The target was the bacterial addiction module antidote protein of the HigA family.

Target sequence: MHKPSHPGAILREDVLKPLDMTVTEFAKKLKISRQVLSGILNEKIGISPTMALKLAKALDTSAGSWLNMQIAYDLWQAKQTVNVDDVEVINKIKAA

Starting antibody Fv, numbered sequentially along each chain: VH: QVQLQESGPGLVKPSETLSLTCTVSGFSRRGNALHWVRQAPGKGLEWLGVIYSSGTTKYNTPFTSRLTISVDTSKNQFSLKLSSVTAADTAVYYCARIYLFPEPHWGQGTLVTVSS VL: EIVLTQSPDFQSVTPKEKVTITCRASQSVFDFLHWYQQKPDQSPKLLIKHANRLESGIPSRFSGSGSGTDFTLTINSLEAEDAATYYCQQSYGSTLTFGQGTKLEIK

The two are predicted to dock like this:
């Protein structure tokens, strides 16, 4: 299966590069600190709901899409390190 | 108003290099990421690659060994070179701006025929 | 590579009827799925961006829906000028891809 992109990679490759926009300029347009934006672009900080709303407004996208990208990335990362073999399937569900 | 115009030879011999130019005018925003897309007669659209204003490129996997996209930012001019062409490379070639942002711009397209 | 599969490949349609075209992605593209119309001898024209956002100047009879892997383009009351080939295109992956196209003809 393909590794999902971190949302920061999408912003770097599909927004900043095409616009030739600096991190400082983009941070000003988003009304956030340059440090927060740089953390997202370097894939060190995830997209919060607040950030998703700001990105959705600025880029004319849905906020849910940014959050869903973050969730897909986080789930993929968890699958690389989390072991659930000791968790049993609950198969006594029905009592009608 | 943004205008893109493809130009170059309409006929190329097999095994030679297809060479096209895209001239961009009317666009004053910083940065010009430019895509190349082609369409074989009667077939669908095929993305070839992109070049960013920095000169960084990305190519569609089947073309990585044959395709070169370049830019001359002083002239707002983009170039495509596709080496070792065959009849399968006959297509209308488009240059286009395709972004996450809502305003794509496509050139008129130029037909390139690969024939002996 | 993200493969986009459209259905149907071809459809002959009566004016004023509702038309539905589907696009399925081989993996989630979230809402980074766009629809283009292409008439003979013309460049592709953007109809819908980000799954369901109608581009400026496009008639309201066009609409889009879906997210993730399954997307639909709908033309609610087909007009004669809607005879064209329609493509879905994704912009999520590291490379852009197009569906194979759906050709609509008028009966």
């Amino acid at each position: 299966m393909h590794k999902p992109s971190h949302p920061g990679a999408i912003l770097r490759e599909d927004v900043l590069k095409p616009l030739d926009m600096t991190v400082t300029e983009f941070a000003k347009k988003l009304k956030i600190s340059r440090q927060v934006l740089s953390g997202i672009l370097n894939e060190k900080i995830g997209i919060s709901p607040t950030m998703a709303l700001k990105l959705a407004k600025a880029l004319d996208t849905s906020a849910g899409s940014w959050l869903n990208m973050q969730i897909a990335y986080d789930l993929w990362q968890a699958k690389q390190t989390v072991n659930v073999d000791d968790v049993e399937v609950i198969n006594k569900i029905k009592a009608a | 108003q943004v205008q893109l115009q493809e130009s170059g030879p309409g006929l190329v011999k097999p095994s030679e290099t297809l060479s096209l130019t895209c001239t961009v005018s009317g666009f004053s925003r910083r940065g010009n990421a430019l895509h190349w897309v082609r369409q074989a007669p009667g077939k669908g659209l095929e993305w070839l690659g992109v070049i960013y204003s920095s000169g960084t490129t990305k190519y569609n996997t089947p073309f990585t060994s044959r395709l070169t996209i370049s830019v001359d930012t002083s002239k707002n001019q983009f170039s495509l070179k596709l080496s070792s062409v065959t009849a399968a490379d006959t297509a209308v070639y488009y240059c286009a701006r395709i972004y996450l942002f809502p305003e794509p711009h496509w050139g008129q397209g130029t037909l390139v025929t690969v024939s002996s | 590579e993200i493969v986009l599969t459209q259905s149907p490949d071809f459809q002959s349609v009566t004016p004023k009827e509702k038309v539905t075209i589907t696009c399925r992605a081989s993996q989630s593209v979230f809402d980074f799925l766009h629809w283009y119309q292409q008439k003979p001898d013309q460049s592709p024209k953007l109809l819908i961006k980000h799954a369901n956002r109608l581009e400026s100047g496009i008639p309201s009879r066009f609409s889009g829906s879906g997210s993730g892997t399954d997307f639909t383009l709908t033309i609610n009351s087909l007009e004669a000028e809607d005879a064209a080939t329609y493509y879905c295109q994704q912009s999520y992956g590291s490379t852009l891809t197009f569906g194979q196209g759906t050709k609509l003809e008028i009966k």

All structures and binding effects described here were predicted by computation, and none was measured.

## Mutant 1

Heavy-chain G31D, in CDR-H1, was predicted to impair binding. Gly31 had only grazed target Pro18, Leu19 and Asp20, and the mutant could not be placed reliably. An aspartate here may have crowded the site or repelled target Asp20.

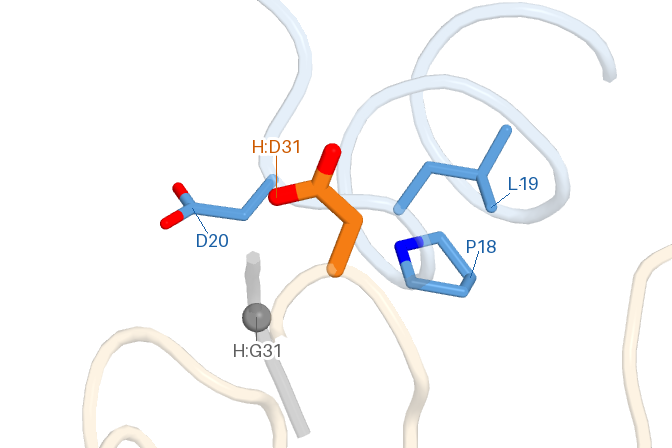
Heavy-chain G31D with target Pro18, Leu19 and Asp20 (old side chain gray, new orange, target residues blue). Here and below, any dashes link polar atoms that lie close in one sampled model; the text follows the consensus of the predictions, so the two can differ.

## Mutant 2

The light-chain framework substitution K49E came out behind in the prediction. Lys49 had formed a salt bridge with target Asp60. No dependable pose emerged, but reversing the charge probably turned attraction into repulsion.

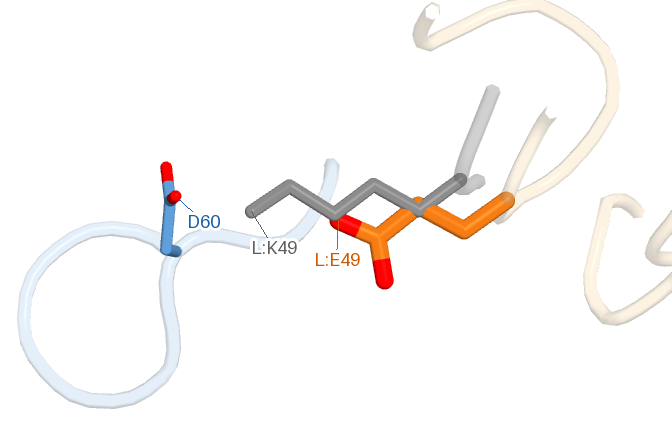
Light-chain K49E with target Asp60.

## Mutant 3

Light-chain Y92S, in CDR-L3, was computed to be unfavorable. Tyr92 had hydrogen-bonded to the backbone of target Ser5 and rested against Ile10 and Met69. Serine was probably too short for either role, although its placement was uncertain.

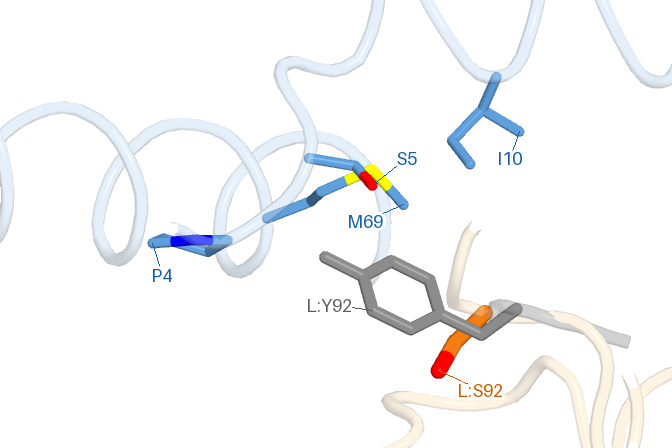
Light-chain Y92S with target Pro4, Ser5, Ile10 and Met69.

## Mutant 4

With light-chain F30Y in CDR-L1, the Fv was predicted to bind worse. Phe30 had lain against target helix residues Asn68, Met69 and Ala72. The mutant gave no reliable pose, so a poor fit of the added hydroxyl remained an inference.

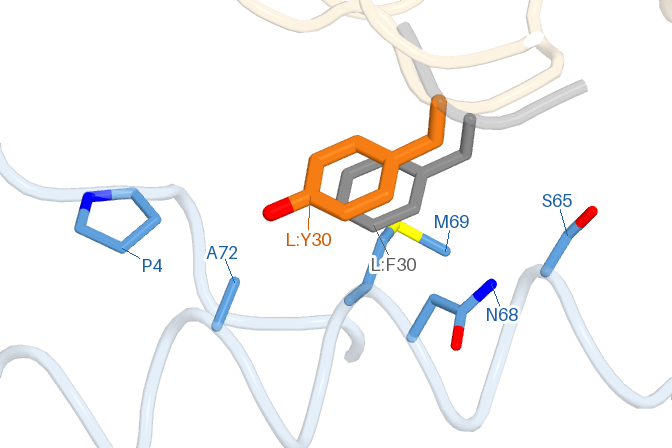
Light-chain F30Y with target Asn68, Met69 and Ala72.

## Mutant 5

Light-chain F32Y, also in CDR-L1, was predicted to impair binding. Phe32 had contacted target Trp66 and Met69. Burying a hydroxyl against these hydrophobic side chains may have been costly, but the modelled complex was too uncertain to show this.

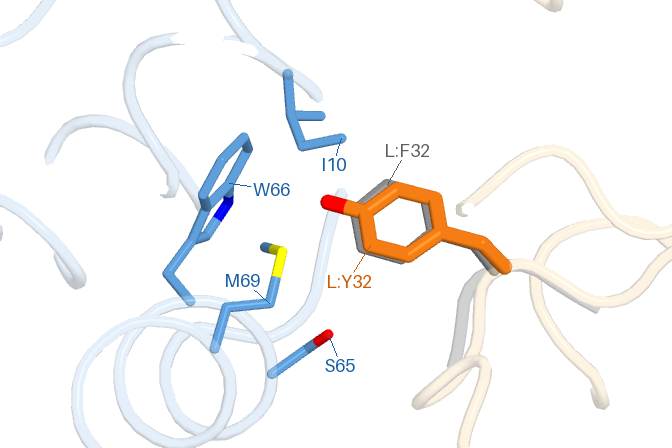
Light-chain F32Y with target Ile10, Ser65, Trp66 and Met69.

## Mutant 6

Light-chain R53K (CDR-L2) and Y92F (CDR-L3) together came out behind in the prediction. Arg53 had formed a salt bridge with target Asp60 and a hydrogen bond to the Thr61 backbone, while Tyr92 had bonded to the target Ser5 backbone. Lysine offered fewer hydrogen-bond donors, and phenylalanine lacked the hydroxyl. The pose was unresolved, and either change could have been responsible.

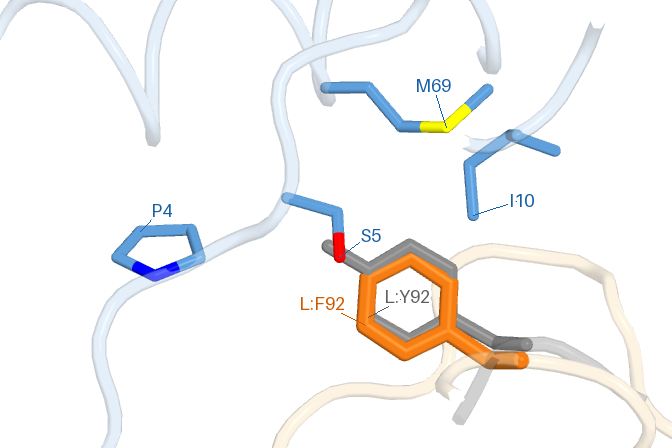
Light-chain Y92F, laid onto the parent's pose, with target Pro4, Ser5, Ile10 and Met69.

## Mutant 7

The heavy-chain CDR-H3 pair Y99V and L100Y was computed to be unfavorable. Tyr99 had leaned on target Pro18 and hydrogen-bonded to its backbone, and Leu100 had touched target Asp14. Lost reach at position 99 or added bulk at 100 may have mattered, but the mutant had no trustworthy pose. The starting design remained the parent sequence.

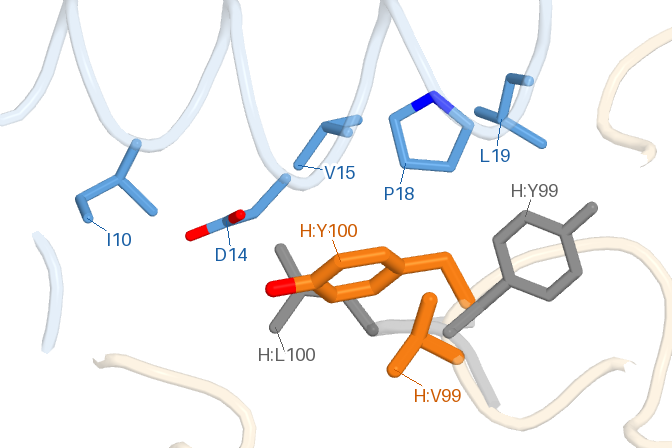
Heavy-chain Y99V and L100Y with target Asp14, Val15, Pro18 and Leu19.

## Mutant 8

The heavy-chain CDR-H3 pair I98R and P102R was predicted to improve binding greatly. Neither original residue had held a steady target contact. Arg102 formed a salt bridge with target Asp60, whereas Arg98 found no lasting partner.

Elsewhere, heavy-chain Gly31 gained a backbone hydrogen bond with target Pro18, and heavy-chain Leu100 and Phe101 reached target Leu19 and Ile10, respectively. Heavy-chain Ala33, Tyr52 and Lys58 lost their respective contacts with target Pro18, Lys17 and Glu13. Added positive charge plausibly suited this acidic surface, and removing proline may have let the loop resettle. The two effects were not separated, and both substitutions entered the parent sequence.

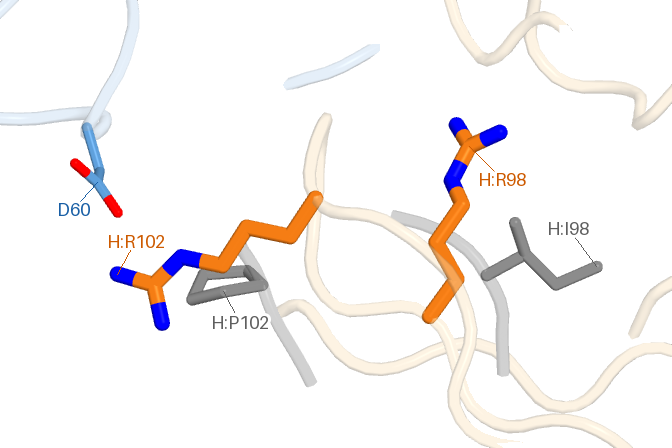
Heavy-chain I98R and P102R with target Asp60.

## Mutant 9

Combining heavy-chain R30K (CDR-H1) with light-chain F32V (CDR-L1) gave a mutant predicted to bind far worse. Lys30 still touched target Leu19 but lost the packing and backbone hydrogen bond that arginine had made with Asp20. Val32 kept none of the contacts Phe32 made in this parent with target Thr61, Ser65 and Met69. Heavy-chain Leu100 also left target Leu19, and light-chain Phe30 left target Ala72. Both shorter side chains may have contributed.

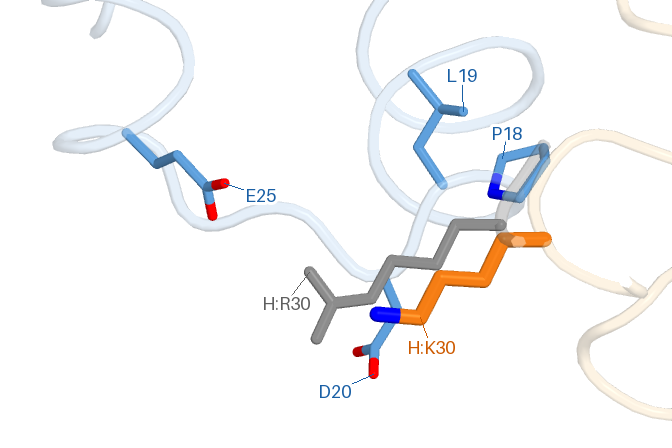
Heavy-chain R30K with target Pro18, Leu19, Asp20 and Glu25.

## Mutant 10

Light-chain F32H was computed to be strongly unfavorable. Histidine made a hydrogen bond to target Ser65 in place of the phenyl ring's packing against Thr61, Ser65 and Met69. A polar bond was apparently a poor exchange for that nonpolar coverage.

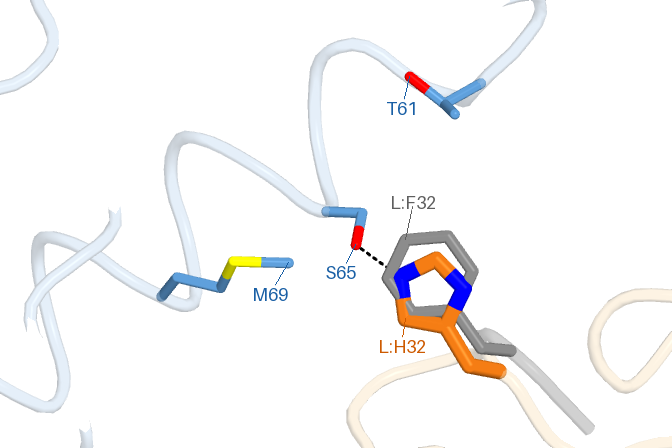
Light-chain F32H with target Thr61, Ser65 and Met69.

## Mutant 11

Heavy-chain R29L, in CDR-H1, came out about level in the prediction. Neither arginine nor leucine engaged the target consistently, and the parent sequence was retained.

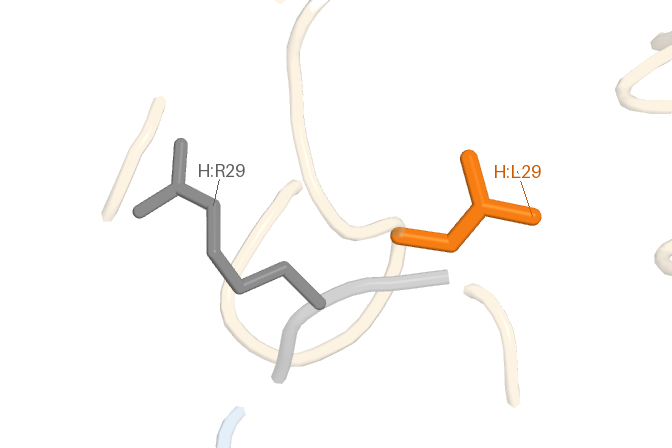
Heavy-chain R29L, with no target residue close enough to draw.

## Mutant 12

Heavy-chain L100M, in CDR-H3, was predicted to impair binding. Leucine had touched target Leu19, and methionine also reached Val15 and Leu59, while light-chain Phe30 lost target Ala72. The broader local packing did not explain the result, though the loss elsewhere or the cost of ordering a flexible methionine might.

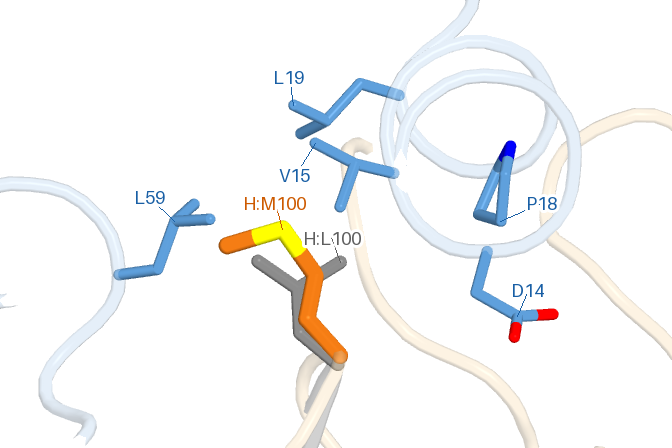
Heavy-chain L100M with target Val15, Leu19 and Leu59.

## Mutant 13

Heavy-chain E103L, in CDR-H3, came out ahead in the prediction. Neither residue made steady target contact, so the effect appeared indirect. Heavy-chain Arg98 gained a salt bridge with target Asp14, heavy-chain Tyr52 regained target Lys17, and heavy-chain Leu100 shifted from target Leu19 to Leu59. Heavy-chain Gly31 lost its bond to target Pro18, and light-chain Phe32 left target Thr61. Removing a nearby negative charge may have freed Arg98 to pair with the target. E103L was carried forward.

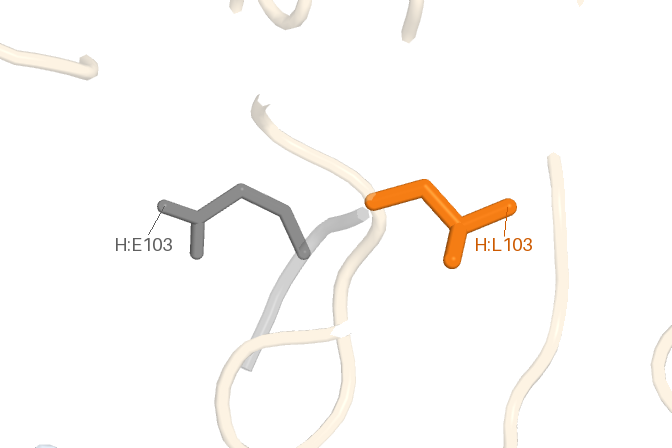
Heavy-chain E103L, with the old binder laid onto the new pose and no target residue close enough to draw.

## Mutant 14

Heavy-chain R98L was computed to be roughly neutral. Leucine stayed against target Pro18 but gave up arginine's packing and salt bridge with Asp14. New contacts may have compensated: heavy-chain Tyr99 met target Leu19, light-chain Gln27 hydrogen-bonded to target His2, and light-chain Arg53 packed against target Asp60. The parent sequence kept Arg98.

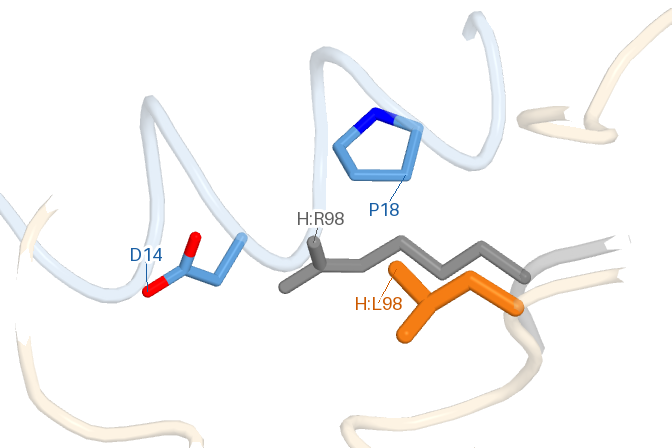
Heavy-chain R98L with target Asp14 and Pro18.

## Mutant 15

With heavy-chain R98G, the Fv was predicted to bind worse. Glycine lost the contacts with both target Asp14 and Pro18. Since leucine had been tolerated, bulk against Pro18 or restraint of the loop probably mattered more than charge.

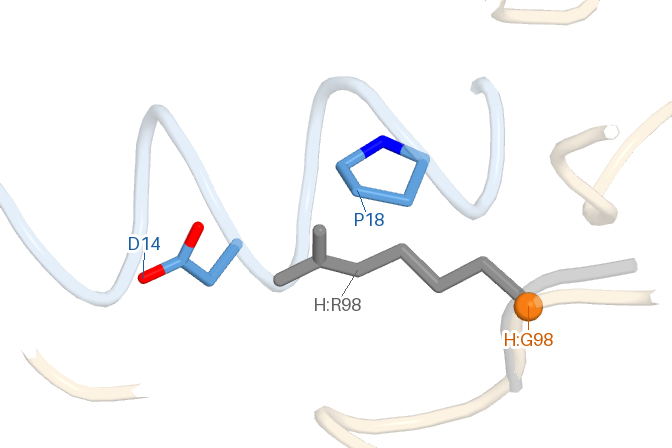
Heavy-chain R98G with target Asp14 and Pro18.

## Mutant 16

Light-chain F32V alone came out far behind in the prediction. Phe32 had packed against target Trp66 and Met69, whereas valine only brushed Met69. Contacts gained by heavy-chain Leu100 with target Leu19 and by light-chain Arg53 with target Asp60 did not compensate. Losing this ring could thus have explained much of the decline in mutant 9.

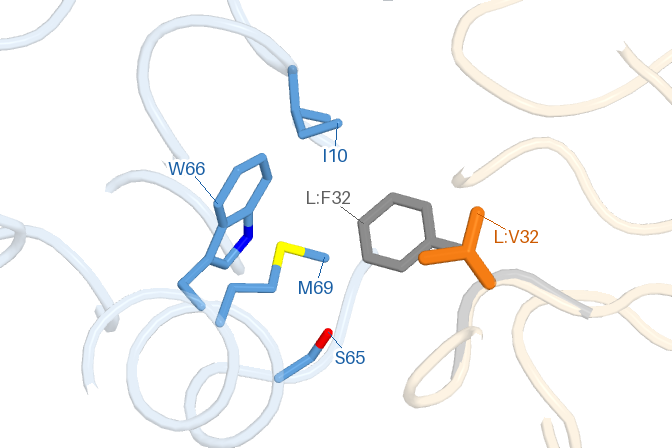
Light-chain F32V with target Ile10, Ser65, Trp66 and Met69.

## Mutant 17

Heavy-chain R29L, now in a parent sequence carrying E103L, was predicted to improve binding. Again, neither residue held a target contact. Light-chain Arg53 gained packing against target Asp60, and heavy-chain Arg30 lost a salt bridge with target Glu25. These shifts did not clearly explain the gain or the difference from mutant 11. R29L was carried forward.

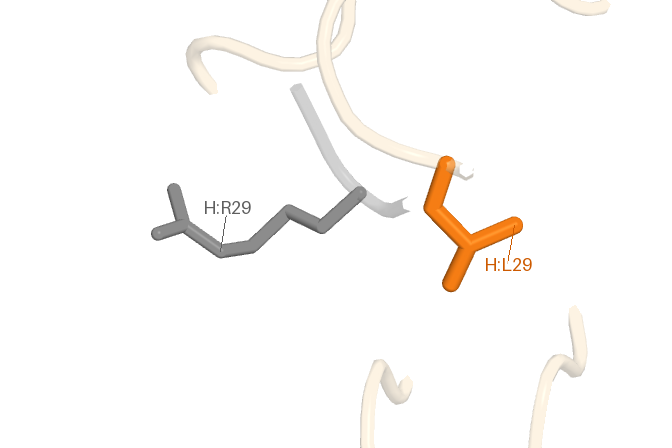
Heavy-chain R29L, with no target residue near enough to show.

## Mutant 18

Heavy-chain A33Y, in CDR-H1, was computed to be unfavorable. Tyrosine packed against target Pro18, which alanine had only skimmed, but heavy-chain Arg98 lost a hydrogen bond to the target Asp14 backbone. The larger ring may have crowded Arg98.

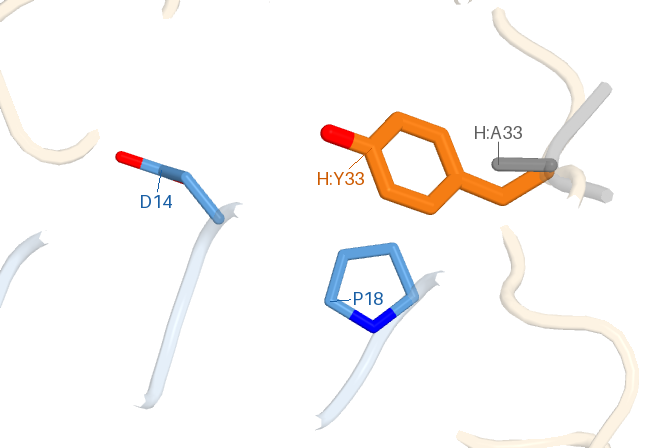
Heavy-chain A33Y with target Asp14 and Pro18.

## Final design and target preferences

The best design carried heavy-chain R29L, I98R, P102R and E103L, with an unchanged light chain. It was predicted to bind far better than the start, and its interface was modelled with confidence.

Final sequence: VH: QVQLQESGPGLVKPSETLSLTCTVSGFSLRGNALHWVRQAPGKGLEWLGVIYSSGTTKYNTPFTSRLTISVDTSKNQFSLKLSSVTAADTAVYYCARRYLFRLPHWGQGTLVTVSS VL: EIVLTQSPDFQSVTPKEKVTITCRASQSVFDFLHWYQQKPDQSPKLLIKHANRLESGIPSRFSGSGSGTDFTLTINSLEAEDAATYYCQQSYGSTLTFGQGTKLEIK

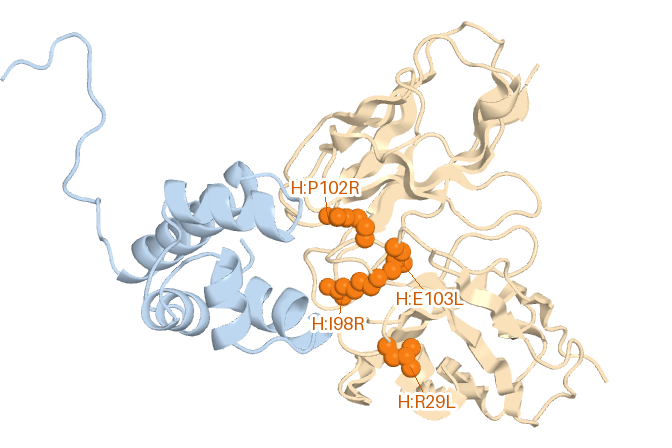
The final complex, with the target pale blue, the binder pale orange and side chains that differ from the start as orange spheres.

The predictions favored light-chain aromatic rings around target Met69: Phe30 toward Asn68 and Ala72, Phe32 toward Trp66, and Tyr92 toward Ile10 and the Ser5 backbone. They also favored positive side chains around target Asp60, supplied by light-chain Lys49 and Arg53 and heavy-chain Arg102.

In the heavy chain, Phe101 covered target Ile10, Asp14, Val15, Thr61 and Trp66, and Leu100 met target Leu59. Heavy-chain Tyr52 lay against target Lys17 and Pro18, and heavy-chain Arg30 paired with target Asp20. Heavy-chain position 98 did best with a side chain reaching target Pro18, whether arginine or leucine. Away from direct contact, leucine was favored at heavy-chain 103 and, in that background, at 29.

The predictions disfavored replacing light-chain Phe32 with smaller or more polar residues, adding a hydroxyl to light-chain Phe30, and shortening light-chain Tyr92. They also weighed against acids at light-chain 49 or heavy-chain 31, both near target aspartates, and against glycine at heavy-chain 98. Methionine at heavy-chain 100 and tyrosine at heavy-chain 33 were disfavored even though each touched more of the target.